The binder covered a largely helical surface of its target, 4a-hydroxytetrahydrobiopterin dehydratase from Streptomyces. This surface mixed exposed nonpolar side chains with histidines and charged residues, and the 94-residue minibinder met it with strands and loops.

Target sequence: MPTEPLPQREVEDRLRELPGWSFADDRISRTYRLATHFAAAAMVVHVARVQDELDHHSDLTLGYDTVTVSVHTHEAGGAVTERDFRLASRVDAVAAAHGAS

Starting binder: GETESYVIRGENGNLAIIIFYDRDTNTFTAVALYNDGDTISIAEVIFTLPDDEDFLALTDEEIPELVLDLLADHIELIRSDEELSATRVSNRDR

This is the structural model for those sequences.
Amino acid sequence: MPTEPLPQREVEDRLRELPGWSFADDRISRTYRLATHFAAAAMVVHVARVQDELDHHSDLTLGYDTVTVSVHTHEAGGAVTERDFRLASRVDAVAAAHGAS
Amino acid sequence: GETESYVIRGENGNLAIIIFYDRDTNTFTAVALYNDGDTISIAEVIFTLPDDEDFLALTDEEIPELVLDLLADHIELIRSDEELSATRVSNRDR
């Protein structure tokens, strides 16, 4: 049962290991900044592929020089689960490779 | 997954190549995005390498170079002499 909702205390504990991620409205999210719009678009392509590989998708938003990922687990009634944290860790690594802050 | 990934970036911010390598099938997928000032080009190329010993132990440094060579053979996406950097994406969740 990998889609069990995490209590808020556990979400907050897990976020200590993921600086830049925050919890609000039963979602975890982060906004990354990139040097150019093109670099942000390239990161979006990479993240989209990772989400397909994990079969776990976020609200993925391309701004002018930002990328925002906002995720929860639909199968858990829209709550945050371990799957959301797995995605967050993967996106952090992708962002670093693209030079995001 | 078992897919490893790499990013190649041009120093001028006009090129990004995203490489996915599946060691189980010895297959690369390269997604290349290039902006030449007039046109933005997006290409996806898939390579499967032979199952011989010369290709089975590719290093993190060799993989981006091999993909660049293969892309040059298939598309004229990389015609600049700009400096390129390559970064392996860290897969910390085991």

All structures and outcomes were computed, with changes in binding reflecting how a predictive model rated each variant's interface. Substitutions were made in the binder, each time on the current lead, the best design up to that point.

## Variant 1: Ser90 and Arg92

Serine 90 to leucine and arginine 92 to proline altered the binder's C-terminal loop. Ser90 had grazed target Ala93, and Arg92 had no steady contact. Predicted binding was stronger, and both were carried forward.

Leu90 still only grazed Ala93, but Pro92 packed against target Ser89 and Arg90, and the backbone of binder Thr3 gained a hydrogen bond to target Glu53. Proline may have steadied the loop, though neither substitution was tested alone.

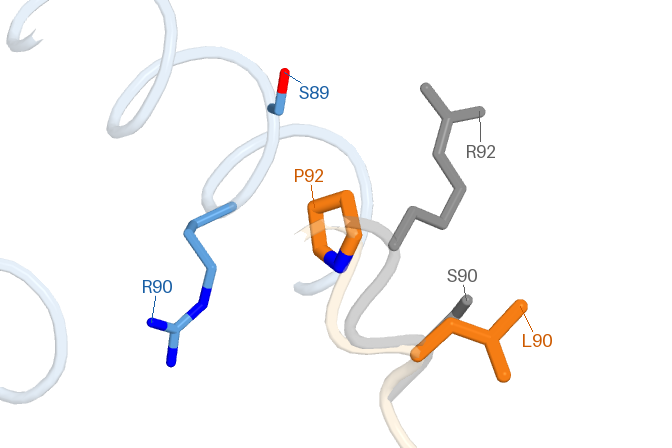
Arginine 92 to proline and serine 90 to leucine near target Ser89 and Arg90, with old side chains gray, new ones orange and target residues blue. Dashes in these pictures mark polar contacts in a single prediction; the description keeps to bonds found in a majority of the models.

## Variant 2: Asn14 and Thr29

Asparagine 14 to histidine accompanied threonine 29 to proline. The old residues had brushed target Phe38 and Arg49, respectively. The predicted loss was large, and the lead stood.

The binder could not be placed reliably. Proline lacks a backbone amide hydrogen and may have disrupted strand 3, although histidine could share the blame.

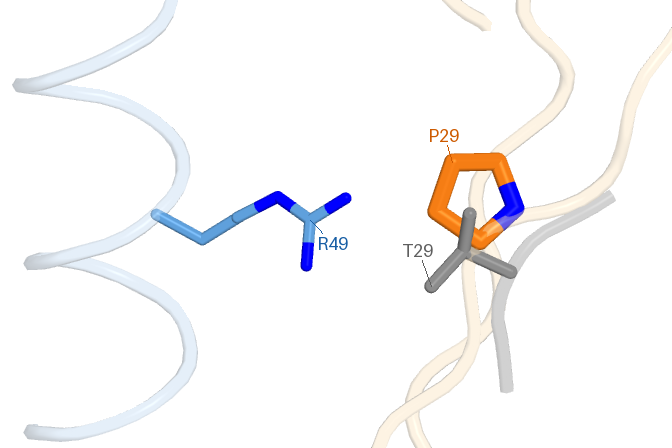
Threonine 29 to proline, with target Arg49.

## Variant 3: Val31 and Leu90

Valine 31 to leucine and leucine 90 to methionine replaced light contacts, Val31's with target Val45 and Arg49 and Leu90's with target Ala93. Predicted binding was essentially unchanged, so neither was kept.

Both new side chains remained peripheral. Binder Thr3 lost its backbone hydrogen bond at no evident cost.

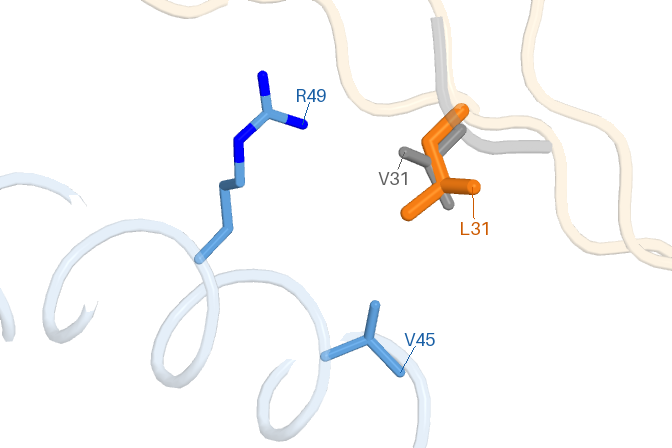
Valine 31 to leucine, with target Val45 and Arg49.

## Variant 4: Asp93

Aspartate 93 to tryptophan replaced a loop residue that had packed against target Arg86 and formed a salt bridge with it. This was predicted to diminish binding and was dropped.

Trp93 packed against target Arg86 and Ser89 and hydrogen-bonded to the Arg86 backbone, while binder Pro92 left target Arg90. The new contacts apparently could not make up for the lost charge pair and proline packing.

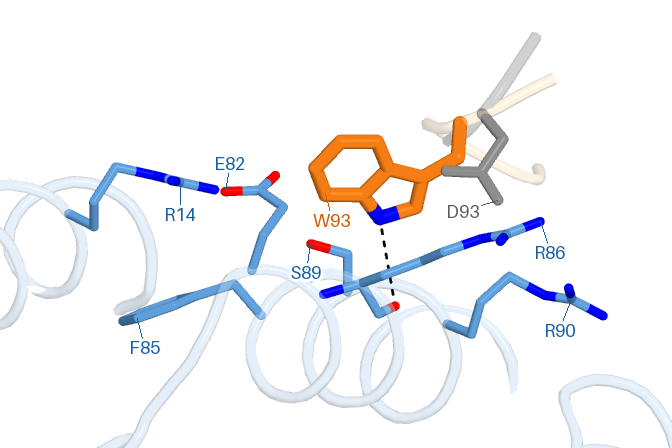
Aspartate 93 to tryptophan, with target residues including Arg86, Ser89 and Arg90.

## Variant 5: Ile40 and Leu90

Isoleucine 40 to lysine came with leucine 90 to serine. Ile40, in strand 4, had packed against target Phe38, while Leu90 had skimmed target Ala93. The predicted effect was negative, and the lead stayed.

Lys40 hardly reached Phe38, and Ser90 still skimmed Ala93. Losing nonpolar cover over the aromatic ring was a plausible cause, though not an isolated one.

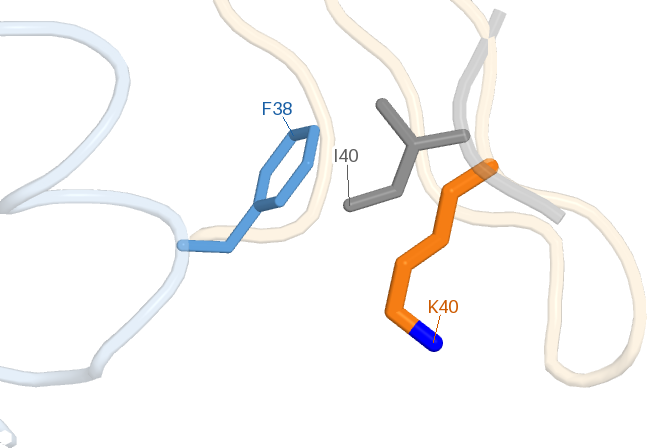
Isoleucine 40 to lysine, with target Phe38.

## Variant 6: Ser5

Serine 5 to alanine removed a strand 1 hydroxyl that had hydrogen-bonded to target His46. Predicted binding was weaker, and serine was retained.

Ala5 only brushed the histidine, and binder Thr3 lost its backbone bond to target Glu53. The hydroxyl probably helped anchor this strand.

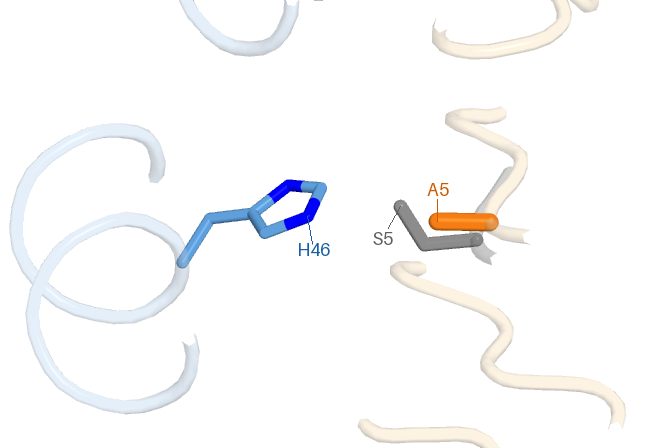
Serine 5 to alanine, with target His46.

## Variant 7: Val89

Valine 89 to alanine shortened a loop side chain that had rested on target Ala93 and Val94. It was expected to reduce affinity and was discarded.

Ala89 had no steady contact, and binder Asp93 stopped packing against target Arg86. A lone methyl group seemed too small to hold the loop against the helix.

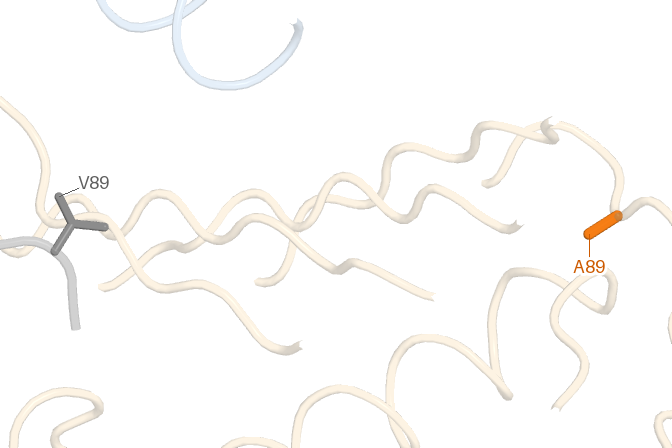
Valine 89 to alanine, with the old binder laid onto the new pose and no target residue close enough to draw.

## Variant 8: Ile18 and Thr29

Isoleucine 18 to arginine was paired with threonine 29 to tryptophan. Ile18, in strand 2, had packed against target Val45, His46 and His98, while Thr29 had grazed target Arg49. Predicted binding was far weaker, leaving the lead in place.

No dependable pose emerged. Either bulky newcomer might have crowded the interface.

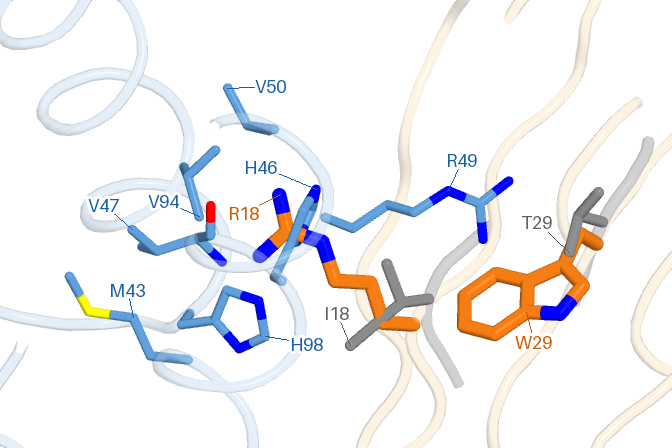
Isoleucine 18 to arginine and threonine 29 to tryptophan, laid onto the earlier design's pose, with target residues including His46, Arg49 and His98.

## Variant 9: Ser5 and Asn35

Serine 5 to leucine and asparagine 35 to tryptophan replaced a hydrogen bond partner of target His46 and a strand 3 packing partner of target Phe38. A large predicted loss ruled out the pair.

The binder's position became uncertain. Leucine could not supply serine's hydrogen bond, and either larger side chain may have fitted poorly.

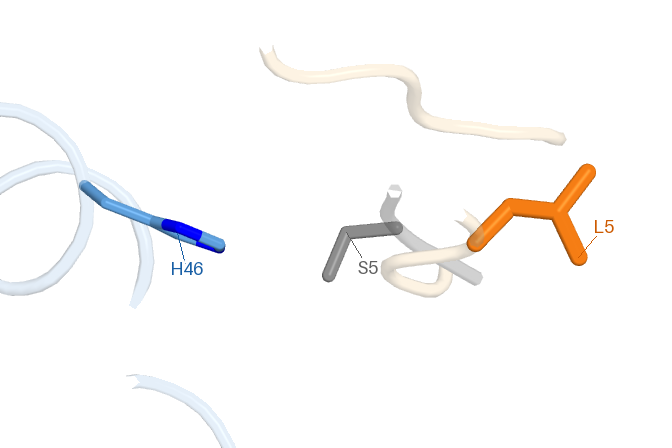
Serine 5 to leucine, with target His46.

## Variant 10: Tyr34

Tyrosine 34 to threonine changed a strand 3 residue in faint contact with target Phe38. The predicted effect was positive, and this became the current lead.

Thr34 touched Phe38 just as faintly, so contacts did not explain the gain. Threonine's preference for strands may have helped.

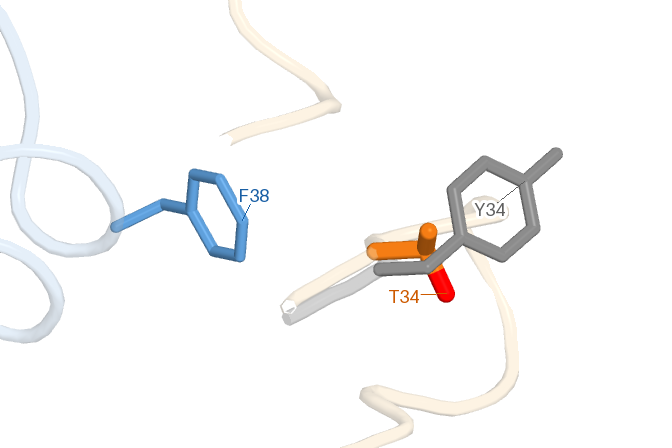
Tyrosine 34 to threonine, with target Phe38.

## Variant 11: Ala16

Alanine 16 to isoleucine enlarged a strand 2 residue that had packed against target Phe38. It was predicted to boost binding and joined the lead.

Ile16 reached both Phe38 and target Ala42. Binder Leu33 also gained packing on Ala42, and binder Glu2 a salt bridge with target Arg90. The branched side chain probably filled nonpolar space that alanine had left open.

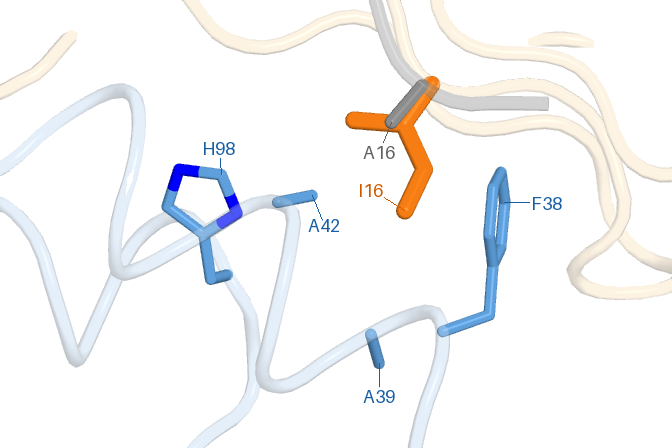
Alanine 16 to isoleucine, with target Phe38, Ala39, Ala42 and His98.

## Variant 12: Leu15

Leucine 15 to aspartate altered a strand 2 residue that had only grazed target Phe38. The result was a predicted loss, and leucine stayed.

Asp15 made no steady contact, while binder Asn91 gained a hydrogen bond to target Arg90. These changes explained little, but aspartate suits strands poorly and may have unsettled the fold.

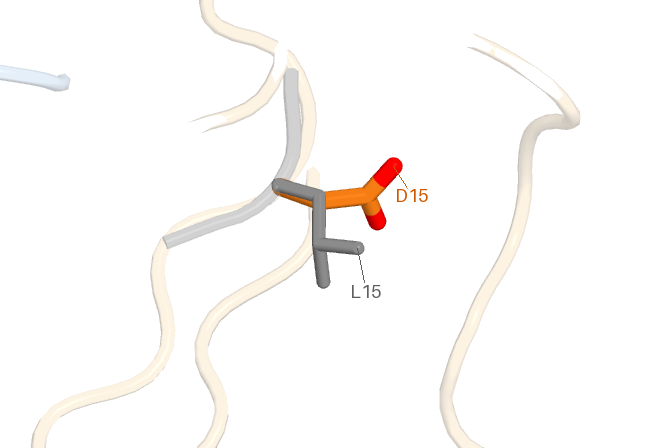
Leucine 15 to aspartate, with no target residue close enough to draw.

## Variant 13: Ile16 and Ile18

Isoleucine 16 to tyrosine came with isoleucine 18 to glutamate. Ile16 had covered target Phe38 and Ala42, and Ile18 target Val45, His46 and His98. Predicted binding held about level, and the lead was unchanged.

Tyr16 additionally reached target Ala39. Glu18 left Val45 but kept both histidines, hydrogen-bonding to the His46 backbone. Binder Leu33 shifted from Phe38 and Ala42 to Val45, and binder Glu44 formed a salt bridge with target Arg49. Gains and losses may have cancelled.

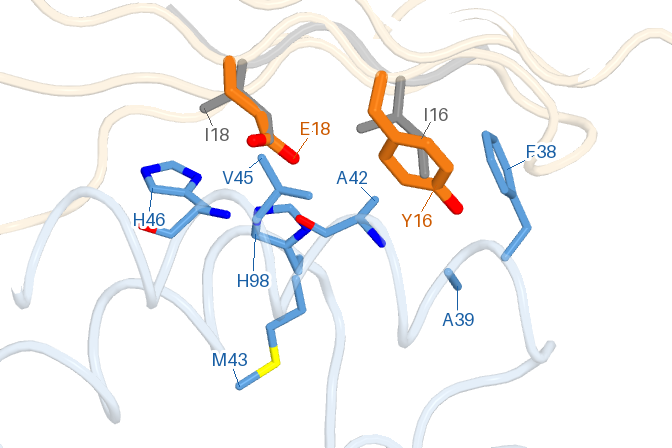
Isoleucine 18 to glutamate and isoleucine 16 to tyrosine, with target residues including Phe38, Ala42, His46 and His98.

## Variant 14: Phe20 and Thr29

Phenylalanine 20 to glutamate accompanied threonine 29 to arginine. Phe20, in strand 2, had lain against target His46 and Arg49, with Thr29 brushing the latter. The pair was expected to reduce affinity and was set aside.

Glu20 formed a salt bridge with Arg49 but left His46, and Arg29 put positive charge near Arg49. Binder Glu2 also lost its salt bridges. Repulsion and lost contacts could both have contributed.

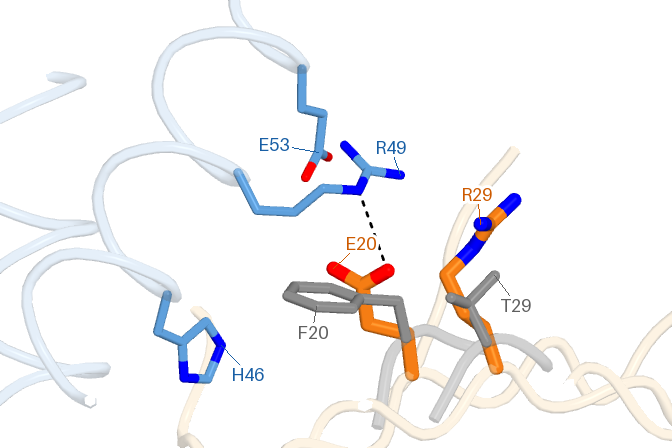
Phenylalanine 20 to glutamate and threonine 29 to arginine, with target His46, Arg49 and Glu53.

## Variant 15: Ala72 and Leu90

Alanine 72 to lysine and leucine 90 to proline changed a helix residue without steady target contact and a loop residue skimming target Ala93. The predicted effect was neutral, and neither was adopted.

Lys72 made no steady contact either. Pro90 packed against Ala93 without evident benefit, suggesting a tolerant position.

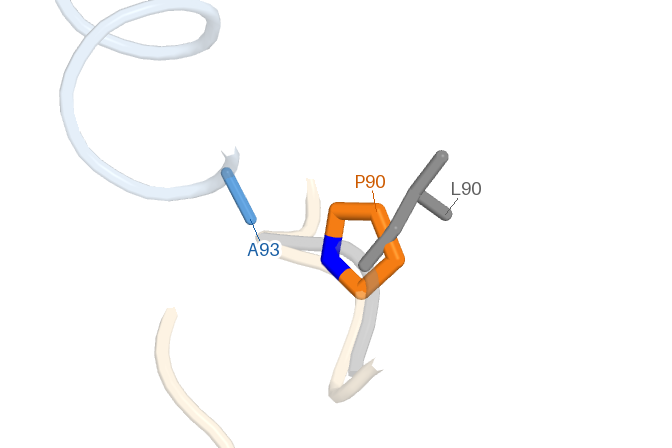
Leucine 90 to proline, with target Ala93.

## Variant 16: Glu4 and Val89

Glutamate 4 to aspartate was combined with valine 89 to alanine. Glu4, in strand 1, had lacked steady contact, whereas Val89 had packed against target Ala93 and Val94. Predicted binding weakened, and the lead held.

Asp4 gained no contact, Ala89 packed only against Val94, and binder Glu2 approached the like-charged target Glu53. As in variant 7, reduced packing was a likely cause.

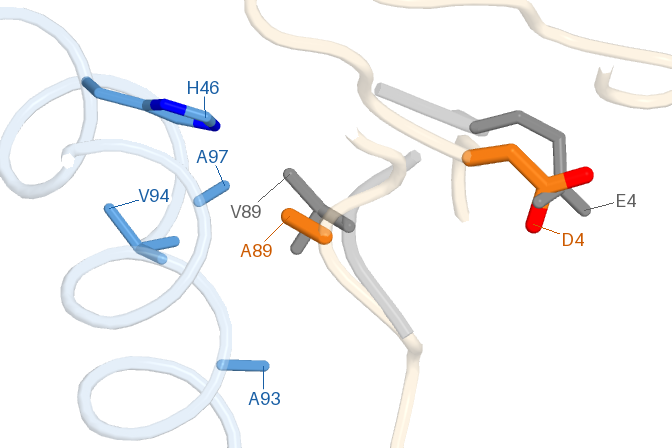
Valine 89 to alanine and glutamate 4 to aspartate, with target His46, Ala93, Val94 and Ala97.

## Variant 17: Glu2 and Ser5

Glutamate 2 to aspartate came with serine 5 to tyrosine. Glu2, in the N-terminal loop, had formed salt bridges with target Arg86 and Arg90, and Ser5 a hydrogen bond with target His46. The predicted effect was strongly negative, and both were rejected.

Tyr5 packed against target His46, Val50 and Glu53 and hydrogen-bonded to target Arg49 and Glu53. However, the His46 hydrogen bond vanished, Asp2 had no steady contact, and binder Thr3 left Glu53. Tyrosine's bulk, aspartate's shorter reach or both may have dislodged the N-terminus.

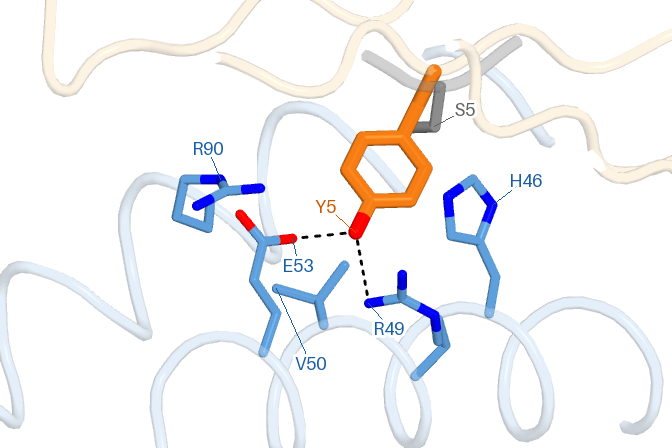
Serine 5 to tyrosine, with target residues including His46, Arg49 and Glu53.

## Variant 18: Glu2 and Val89

Glutamate 2 to alanine and valine 89 to alanine replaced the residues pairing with target Arg86 and Arg90 and packing against target Ala93 and Val94. Together they were predicted to diminish binding, and neither was carried forward.

Ala2 merely brushed target Glu53, and Ala89 made only glancing contacts. Shortening Val89 had been unfavorable alone, so the cost of losing the salt bridges remained unclear.

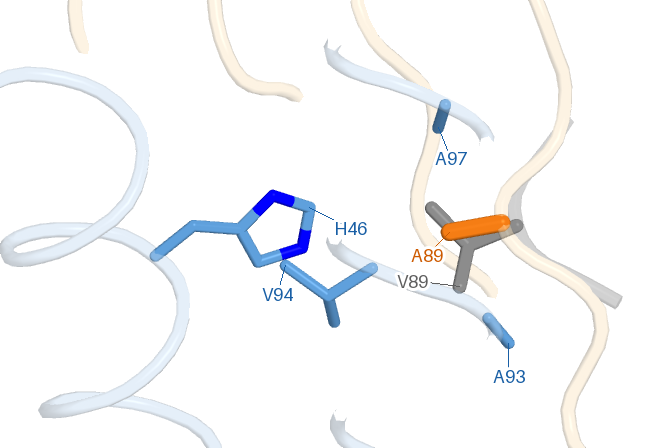
Valine 89 to alanine, with target His46, Ala93, Val94 and Ala97.

## What this target wants from a binder

The best design was variant 11, carrying Ile16, Thr34, Leu90 and Pro92. Its modelled interface was confident, and its predicted binding was far stronger than the starting binder's.

Final binder: GETESYVIRGENGNLIIIIFYDRDTNTFTAVALTNDGDTISIAEVIFTLPDDEDFLALTDEEIPELVLDLLADHIELIRSDEELSATRVLNPDR

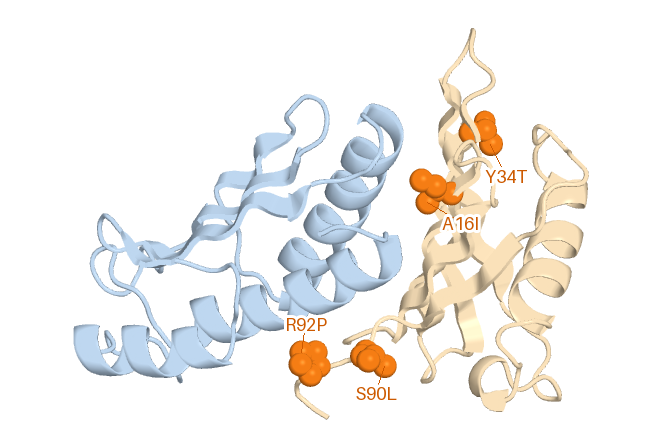
The final complex, with the target pale blue, the binder pale orange and side chains that differ from the start as orange spheres.

The predictions favored nonpolar cover for target Phe38 and Ala42, led by binder Ile16 and Leu33, with Ile40 and Asn35 also against Phe38. Binder Val7, Ile18 and Phe20 packed across target Val45, His46, Arg49, Ala97 and His98, although glutamate at 18 was tolerated alongside tyrosine at 16. Target His46 favored a small hydrogen-bonding partner at binder position 5, and target Ala93 and Val94 favored valine over alanine at binder position 89.

At the charged edge, binder Glu2 and Asp93 supplied acidic partners for target Arg86, with Glu2 also reaching target Arg90. Binder Pro92 packed nearby, and Thr3 hydrogen-bonded to target Glu53. Threonine was preferred to tyrosine at binder position 34, while position 90 appeared flexible.

The predictions argued against removing the binder's Ser5 hydroxyl, shrinking Val89, trading Asp93 for tryptophan or putting aspartate at 15. Less certainly, because the evidence came from paired substitutions, they discouraged bulk at 5, lysine at 40, and proline, tryptophan or arginine at 29.